Engineer: An arginine stands out on one strand of this site, close to a phenylalanine and an isoleucine. The target is an Sm domain-containing protein from Candidatus Lokiarchaeota: MPPSHDPIATLGTSLGKQVIIKCKRHKTFTGILKSFNTHLNVLLEDVSYAFFERSTEEENAALIEKSENFDRIVLRGDSIVFIGLK

The starting nanobody, numbered sequentially rather than by an antibody scheme, is: QVKLQESGGGLVQPGESLTLSCAVSVRSLTSFIMGWYRQAPGKQREMVASIFIGGSTNYLDSVKGRFTVSRDNTKNTVKLQMNSLKPEDTAIYYCNADLVRGFRVYDYWGQGTQVTVSS

Computed backbone of the complex, before any changes:
């Protein structure tokens, strides 16, 4: 049972494990948590990045989910909405 | 180009200490997240210690309290102090430098230095 009231300590227990990070503007990152600082800037490895784009340039065009992969990225803490632990 | 050179590996007895050093050929380490990784035979490479921009450190649970990572930005070096070494710490240890440019990271790796803790 991981009953921590300290989010930094809770995040520390996920080092080396896969996490899901939801960022602003409906961006979702899944990757292995390698490092972070006290401002929740996080370093991820083997990253899958999911986002949405409109299928055409028309404002009412349907949204299409797209993805991109990165070997490593840093996410700024001020861009994170929530962090899901696996 | 960023080049990393590890030193300080060797053969030691259980309970002894080693200090690994990593020299980094850059003008400044201030934009880098630095790390030490290890790979034992038949195992995947794992993060042992990291030091973030600004100095925050993270450690693999099995080395907490025994290993300490530090950086010296004036000498462009990163060190790993390894105390109370155990046979399960035997591995090739790699220095890693992650250059942060926006959200993208460009990683650089040293050639590795062998650490052997005899049983």
């Amino acid at each position: 049972m991981p009953p921590s009231h300290d989010p930094i300590a809770t995040l520390g227990t996920s080092l080396g494990k896969q996490v899901i990070i939801k960022c602003k503007r409906h961006k979702t990152f899944t990757g292995i948590l390698k490092s972070f600082n006290t401002h929740l800037n996080v370093l991820l490895e083997d990253v899958s990045y999911a986002f949405f784009e409109r299928s055409t340039e028309e404002e009412n065009a349907a949204l299409i989910e797209k993805s991109e992969n990165f070997d490593r990225i840093v996410l700024r803490g001020d861009s994170i909405v929530f962090i899901g632990l696996k | 180009q960023v080049k990393l050179q590890e030193s300080g590996g060797g053969l030691v007895q259980p309970g002894e200490s080693l200090t690994l050093s990593c020299a980094v050929s850059v003008r400044s380490l201030t934009s880098f997240i630095m790390g030490w990784y290890r790979q034992a035979p038949g195992k995947q490479r794992e993060m042992v210690a990291s030091i973030f921009i600004g100095g925050s450190t993270n450690y693999l649970d099995s080395v907490k309290g025994r290993f300490t990572v530090s950086r010296d930005n004036t000498k462009n070096t990163v060190k790993l102090q390894m105390n109370s070494l155990k046979p399960e710490d035997t591995a090739i240890y790699y220095c890693n430098a992650d250059l942060v440019r926006g959200f993208r990271v460009y990683d650089y790796w040293g050639q590795g230095t062998q650490v052997t803790v005899s049983s």

Analyst: That is target Arg72, which forms salt bridges with binder Asp98 and Asp107. The binder's CDR3 lies along target Phe70 to Val74, while CDR2 covers target Ser35 to Asn37. Every structure and binding effect we discuss is computed, not measured.

Engineer: The first trial combines N58D in CDR2 with F103D in CDR3. Is weaker binding predicted than at the start?

Analyst: Yes, weaker binding is predicted. Binder Asn58 hydrogen-bonds to target Ser35 and the Phe36 backbone, while binder Phe103 rests against target Phe70 and Ile73. The variant has no reliable placement, and either new charge could be responsible. The starting sequence remains the working design.

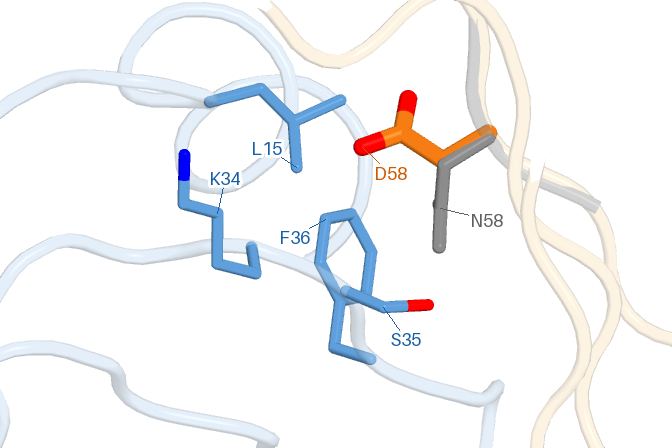
N58D overlaid on the earlier pose near target Ser35 and Phe36, with the old side chain gray, the new one orange and target residues blue. Dashes in these pictures mark polar contacts in a single prediction; only those that persist from model to model count as bonds in the text.

Engineer: Does S50W, in CDR2, strengthen binding?

Analyst: No, predicted binding gets weaker. Binder Ser50 hydrogen-bonds to target Ser35, and with tryptophan the complex becomes uncertain. The large ring probably cannot fit where the small hydroxyl sits.

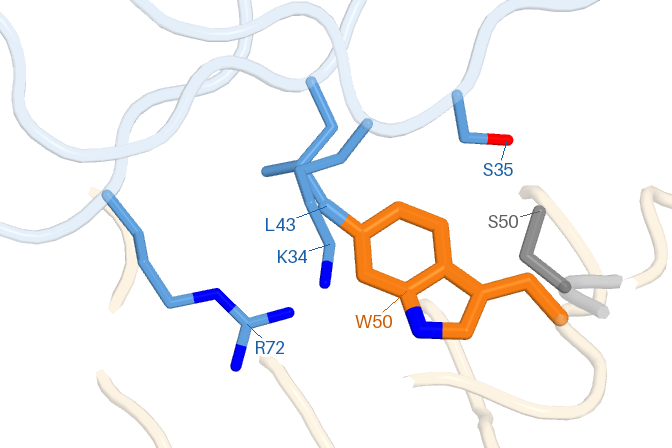
S50W beside target Lys34, Ser35, Leu43 and Arg72.

Engineer: Suppose I order N58D alone. Does it bind better or worse than the working design?

Analyst: Worse, by prediction, and without a dependable pose. Aspartate keeps asparagine's shape but its side chain cannot donate a hydrogen bond, which may matter opposite target Ser35 and the Phe36 backbone.

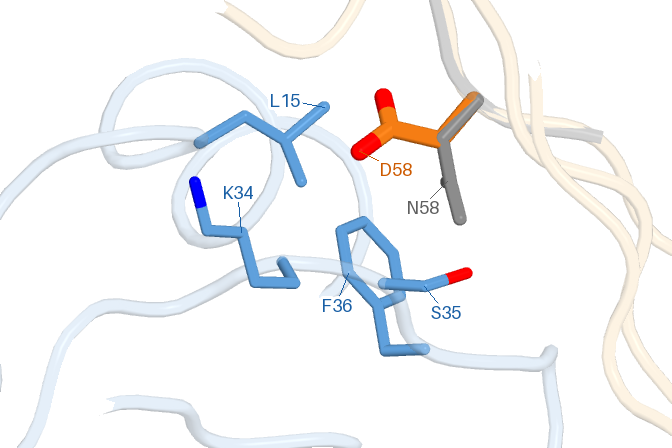
N58D laid onto the earlier pose, with target Leu15, Ser35 and Phe36.

Engineer: What happens when CDR3 carries D98N and F103W?

Analyst: Predicted binding improves, and both mutations enter the working design. Binder Asn98 replaces the salt bridge to target Arg72 with a hydrogen bond, and binder Asn96 also bonds to that arginine. Binder Trp103 keeps phenylalanine's contacts with target Phe70 and Ile73, and its backbone bond to Val74. Elsewhere, binder Met47 reaches target Leu15, while binder Asn58 loses its packing against target Ser35. The broader ring may cover the hydrophobic patch better, but neither mutation can take the credit alone.

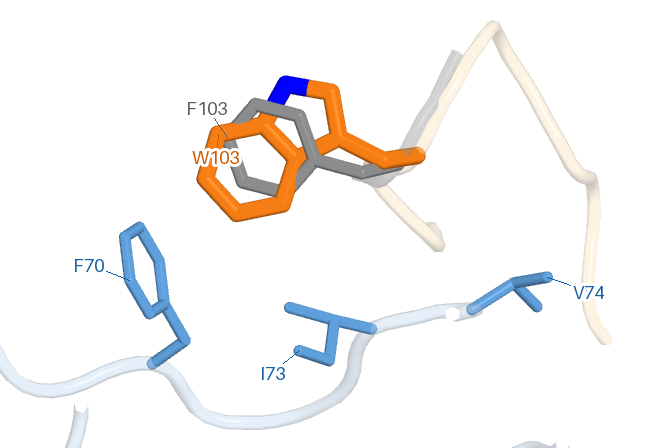
F103W with target Phe70, Ile73 and Val74.

Engineer: What is your best estimate for V105E in CDR3: does it strengthen, weaken or preserve binding?

Analyst: It weakens it greatly, by this estimate. Binder Val105 nestles among target Leu43, Arg72, Ile73 and Val74, and the glutamate variant finds no convincing fit. Burying a charge there probably costs more than the nearby arginine can repay.

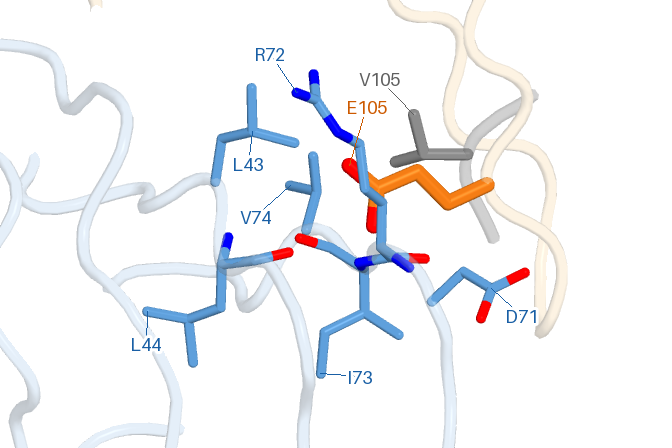
V105E superimposed on the earlier pose, among target Leu43, Arg72, Ile73 and Val74.

Engineer: Predict the effect of N58L on complex formation.

Analyst: It is predicted to be strongly disfavoured, with no trustworthy arrangement. Leucine is close to asparagine in size, but its side chain cannot hydrogen-bond to target Ser35 or Phe36. Filling the space appears insufficient.

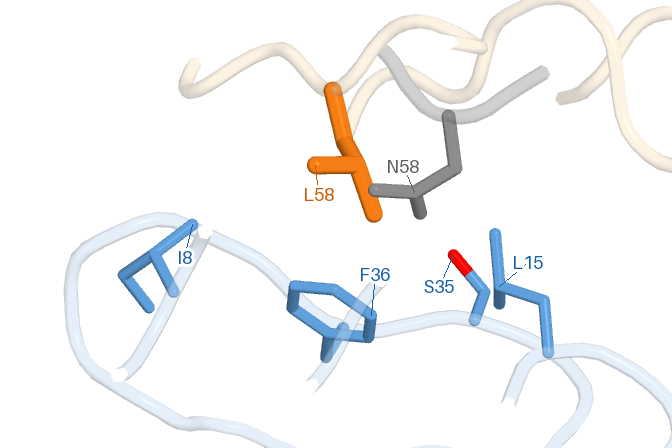
N58L near target Ile8, Leu15, Ser35 and Phe36.

Engineer: Would you expect S50R with Y59L, both in CDR2, to bind less well than the working design?

Analyst: Yes, much weaker binding is expected, and the pose is unresolved. Arginine replaces the serine bonded to target Ser35 with a long cation, possibly too near target Lys34 and Arg72. Binder Tyr59 only grazes target Leu15, although this trial cannot separate the mutations.

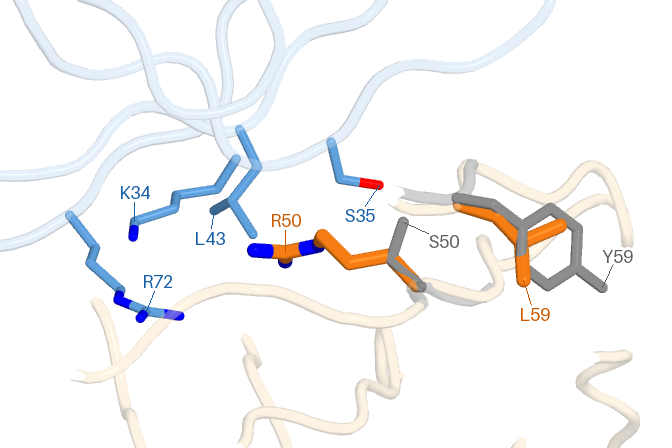
S50R and Y59L placed on the earlier pose, with target Lys34, Ser35 and Arg72.

Engineer: Does F52W, in CDR2, strengthen binding?

Analyst: Yes, predicted binding strengthens greatly, so it is carried forward. Like phenylalanine, binder Trp52 lies across target Ser35, Phe36, Asn37, Asn41 and Val42, but it adds hydrogen bonds to Ser35 and the Phe36 backbone. A ring bearing a donor seems well suited to this partly polar surface. Binder Ser56 also gains a bond to the target Thr38 backbone, while binder Ile33 loses touch with target Leu43.

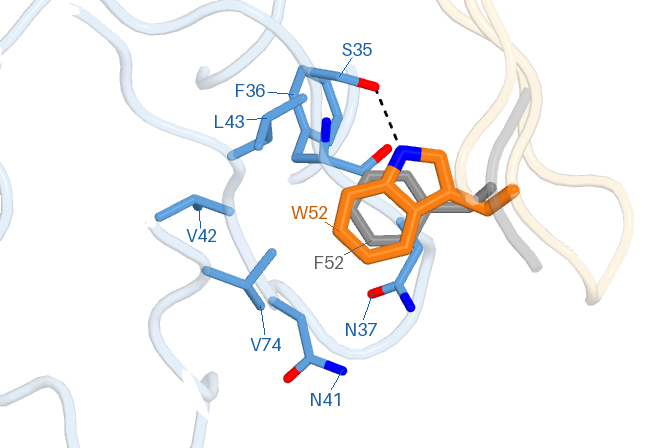
F52W against target Ser35, Phe36, Asn37, Asn41 and Val42.

Engineer: If I order N58M with N98W, should I expect better or worse binding?

Analyst: Far worse is the prediction, with no settled pose. The mutations remove the amides that bond to target Ser35 and Phe36 at one end of the site and Arg72 at the other. Either loss, or the added bulk, might explain it.

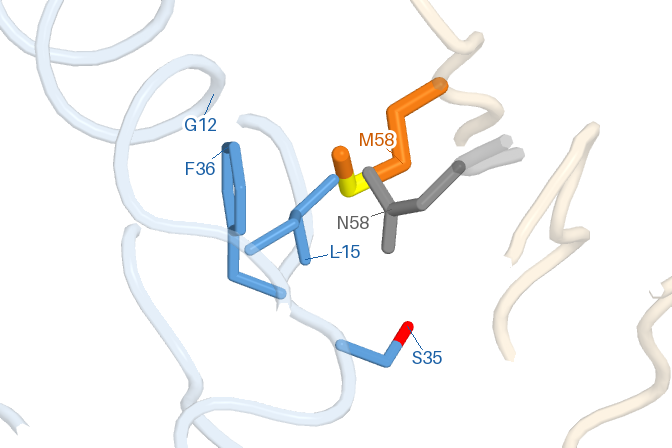
N58M beside target Gly12, Leu15, Ser35 and Phe36.

Engineer: What happens to binding with N58Y?

Analyst: It probably deteriorates, according to the prediction. Binder Tyr58 reaches target Ile8 and Gly12 while still touching Leu15 and Phe36, but asparagine's hydrogen bonds disappear. Among other shifts, binder Ser50 loses its bond to target Ser35, and binder Tyr37 switches from target Arg72 to the Lys34 backbone. The extra packing apparently cannot replace the polar network.

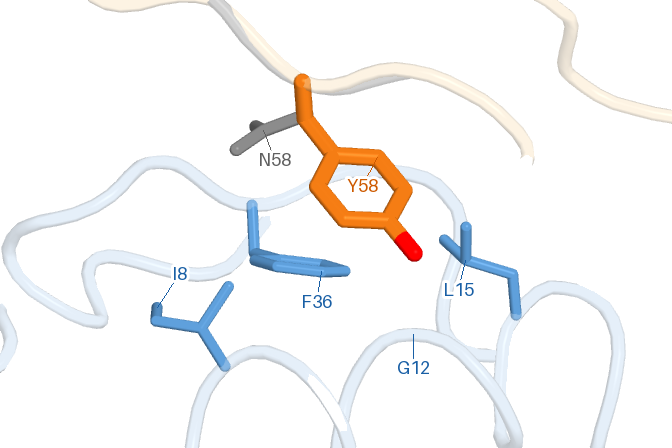
N58Y with target Ile8, Gly12, Leu15 and Phe36, the old binder laid onto the new pose.

Engineer: Would you estimate that V100L, in CDR3, strengthens, weakens or preserves binding?

Analyst: Weakens, by this estimate. Both side chains touch target Val74, and the variant even gains contacts, including a salt bridge from binder Asp107 to target Arg72. The contacts do not explain the decline.

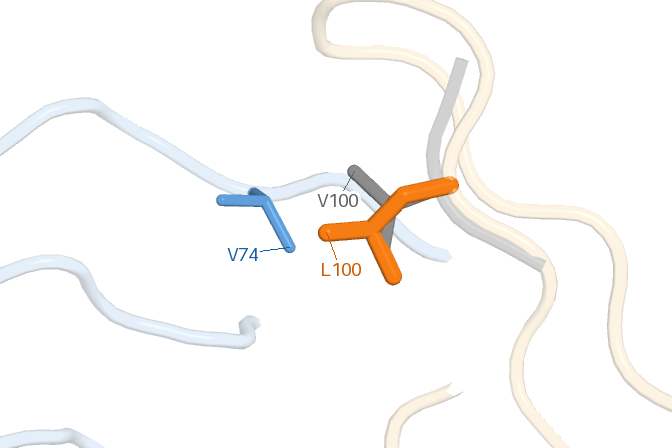
V100L next to target Val74.

Engineer: What do you predict for complex formation with R104I, also in CDR3?

Analyst: It is predicted to be about unchanged. Either residue leans on target Phe70, suggesting that this contact does not need the charge. The working design keeps Arg104.

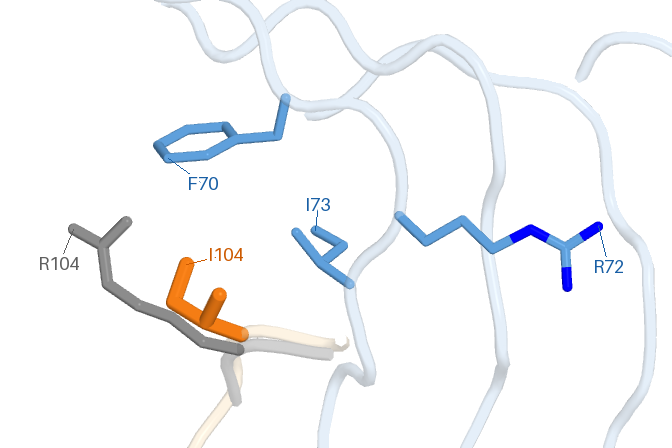
R104I with target Phe70, Arg72 and Ile73.

Engineer: Is weaker binding expected from Y59W together with V100L?

Analyst: Yes, weaker binding is predicted. Binder Trp59 merely brushes target Leu15, as tyrosine does, and binder Leu100 retains valine's contact with target Val74. The result resembles V100L alone, with no sign that the larger ring rescues it.

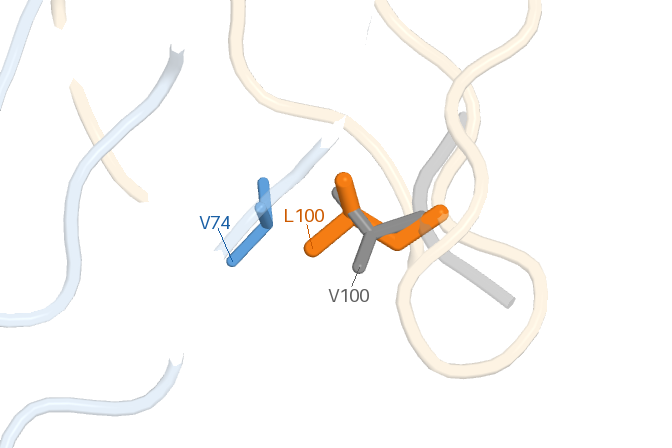
V100L alongside target Val74.

Engineer: Does W52E strengthen the binder's hold?

Analyst: No, predicted binding becomes much weaker, and no clear pose emerges. Glutamate offers neither the ring that covers the target around Ser35 and Asn41 nor the indole's hydrogen-bond donor. Both losses plausibly contribute.

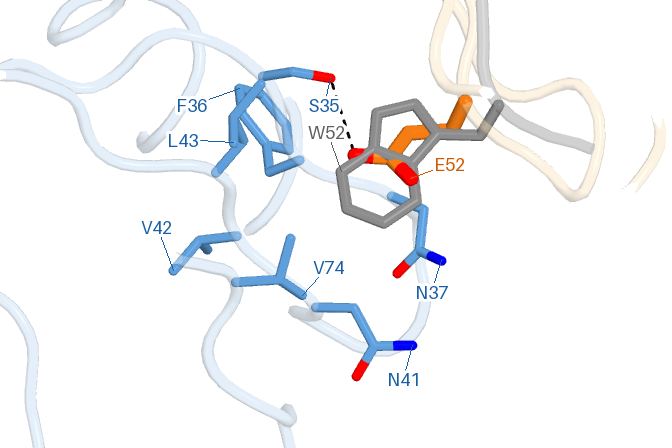
W52E among target Ser35, Phe36, Asn37 and Asn41.

Engineer: I'm considering ordering W103V. Does it bind better or worse than the working design?

Analyst: Much worse, as modelled. The backbone bond to target Val74 survives, but valine loses tryptophan's packing against target Phe70 and Ile73. It seems that being hydrophobic is not enough without the reach.

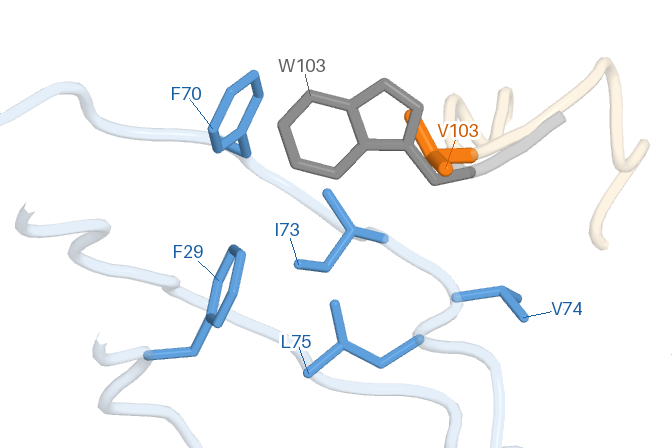
W103V near target Phe29, Phe70, Ile73 and Val74.

Engineer: And what happens with W103N?

Analyst: Predicted binding deteriorates sharply. Binder Asn103 keeps the backbone bond to target Val74 and still touches Ile73, but no longer meets Phe70. Valine loses that same partner, which suggests that the contact between aromatic rings matters.

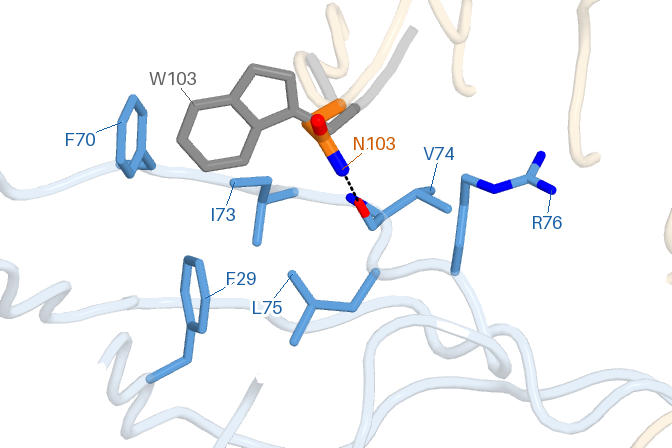
W103N with target Phe70, Ile73, Val74 and Arg76.

Engineer: What is your best estimate for V105P?

Analyst: It weakens binding greatly, by this estimate. Proline touches target Phe70 in place of Leu43, Arg72, Ile73 and Val74. Contacts shift as far away as CDR2, where binder Ser56 loses its bond to target Thr38. With its constrained backbone and no amide hydrogen, proline probably pairs poorly with the target strand.

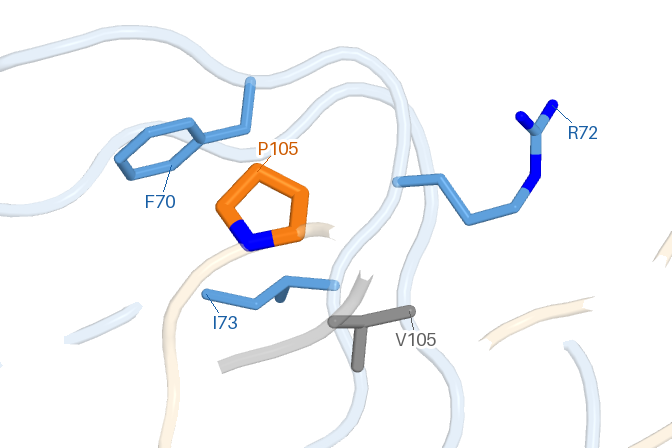
V105P with target Phe70, Arg72 and Ile73, the old binder overlaid on the new pose.

Engineer: Predict how G54D, in CDR2, affects complex formation.

Analyst: It is predicted to be favoured, and the mutation joins the working design. Binder Gly54 has no consistent target contact, whereas aspartate sits against target Asn37 and hydrogen-bonds to it. The gain probably comes from offering an acceptor to that polar residue.

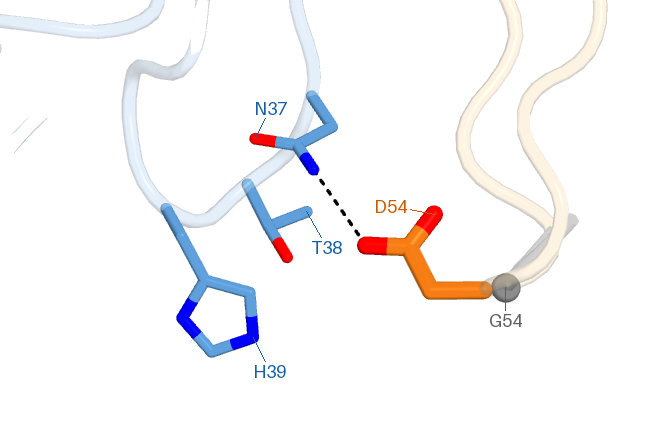
G54D beside target Asn37, Thr38 and His39.

Engineer: Would you expect N58T to bind less well than this working design?

Analyst: Yes, far weaker binding is expected. Threonine keeps the packing and hydrogen bond with target Phe36, but loses the Ser35 bond and the Leu15 contact. The bonds from binder Asp54 to target Asn37 and from binder Tyr37 to target Arg72 also disappear. Polarity alone seems insufficient without asparagine's length and geometry.

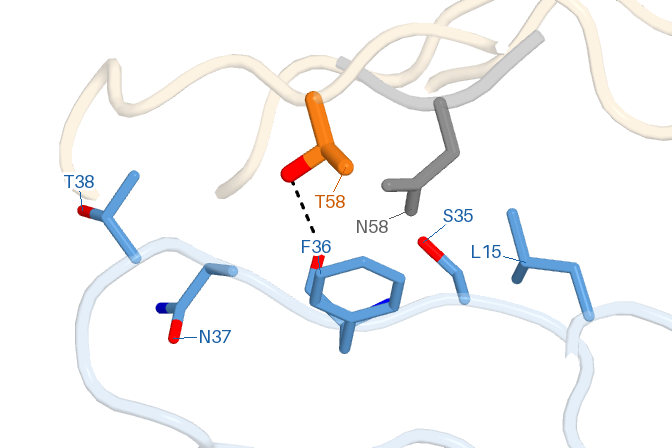
N58T near target Leu15, Ser35, Phe36 and Asn37.

Engineer: Which design comes out best overall?

Analyst: The one carrying F52W, G54D, D98N and F103W. It has a confidently modelled interface and is predicted to bind far better than the start. Its sequence is: QVKLQESGGGLVQPGESLTLSCAVSVRSLTSFIMGWYRQAPGKQREMVASIWIDGSTNYLDSVKGRFTVSRDNTKNTVKLQMNSLKPEDTAIYYCNANLVRGWRVYDYWGQGTQVTVSS

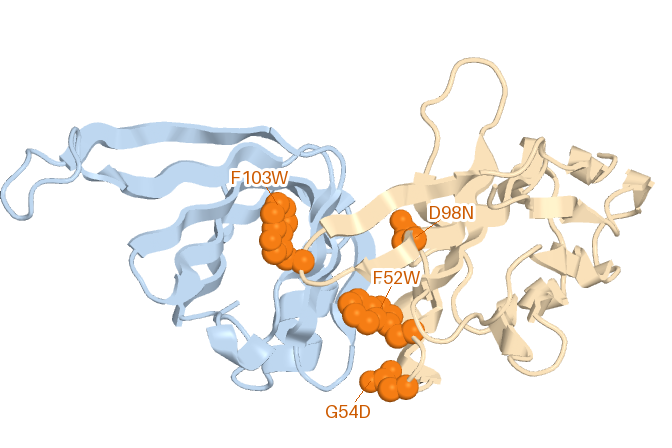
The whole final complex, with the target pale blue, the binder pale orange and side chains that differ from the start as orange spheres.

Engineer: So what does this target want from a binder?

Analyst: Around target Ser35 to Asn37, the predictions favour precisely placed hydrogen bonds. The binder supplies them through a small Ser50, an aromatic donor in Trp52, an acceptor in Asp54, and Asn58, which no tested replacement matches.

Along target Phe70 to Val74, they favour backbone pairing supported by hydrophobic packing, with a large aromatic at binder position 103 and valines at 100 and 105. Target Arg72 accepts neutral partners in binder Asn96 and Asn98, though the effect of D98N is never separated from that of F103W. Binder position 104 tolerates isoleucine as well as arginine.

On the binder, the predictions argue against bulk at 50, leucine at 100, giving up the rings at 52 or 103, and glutamate or proline at 105.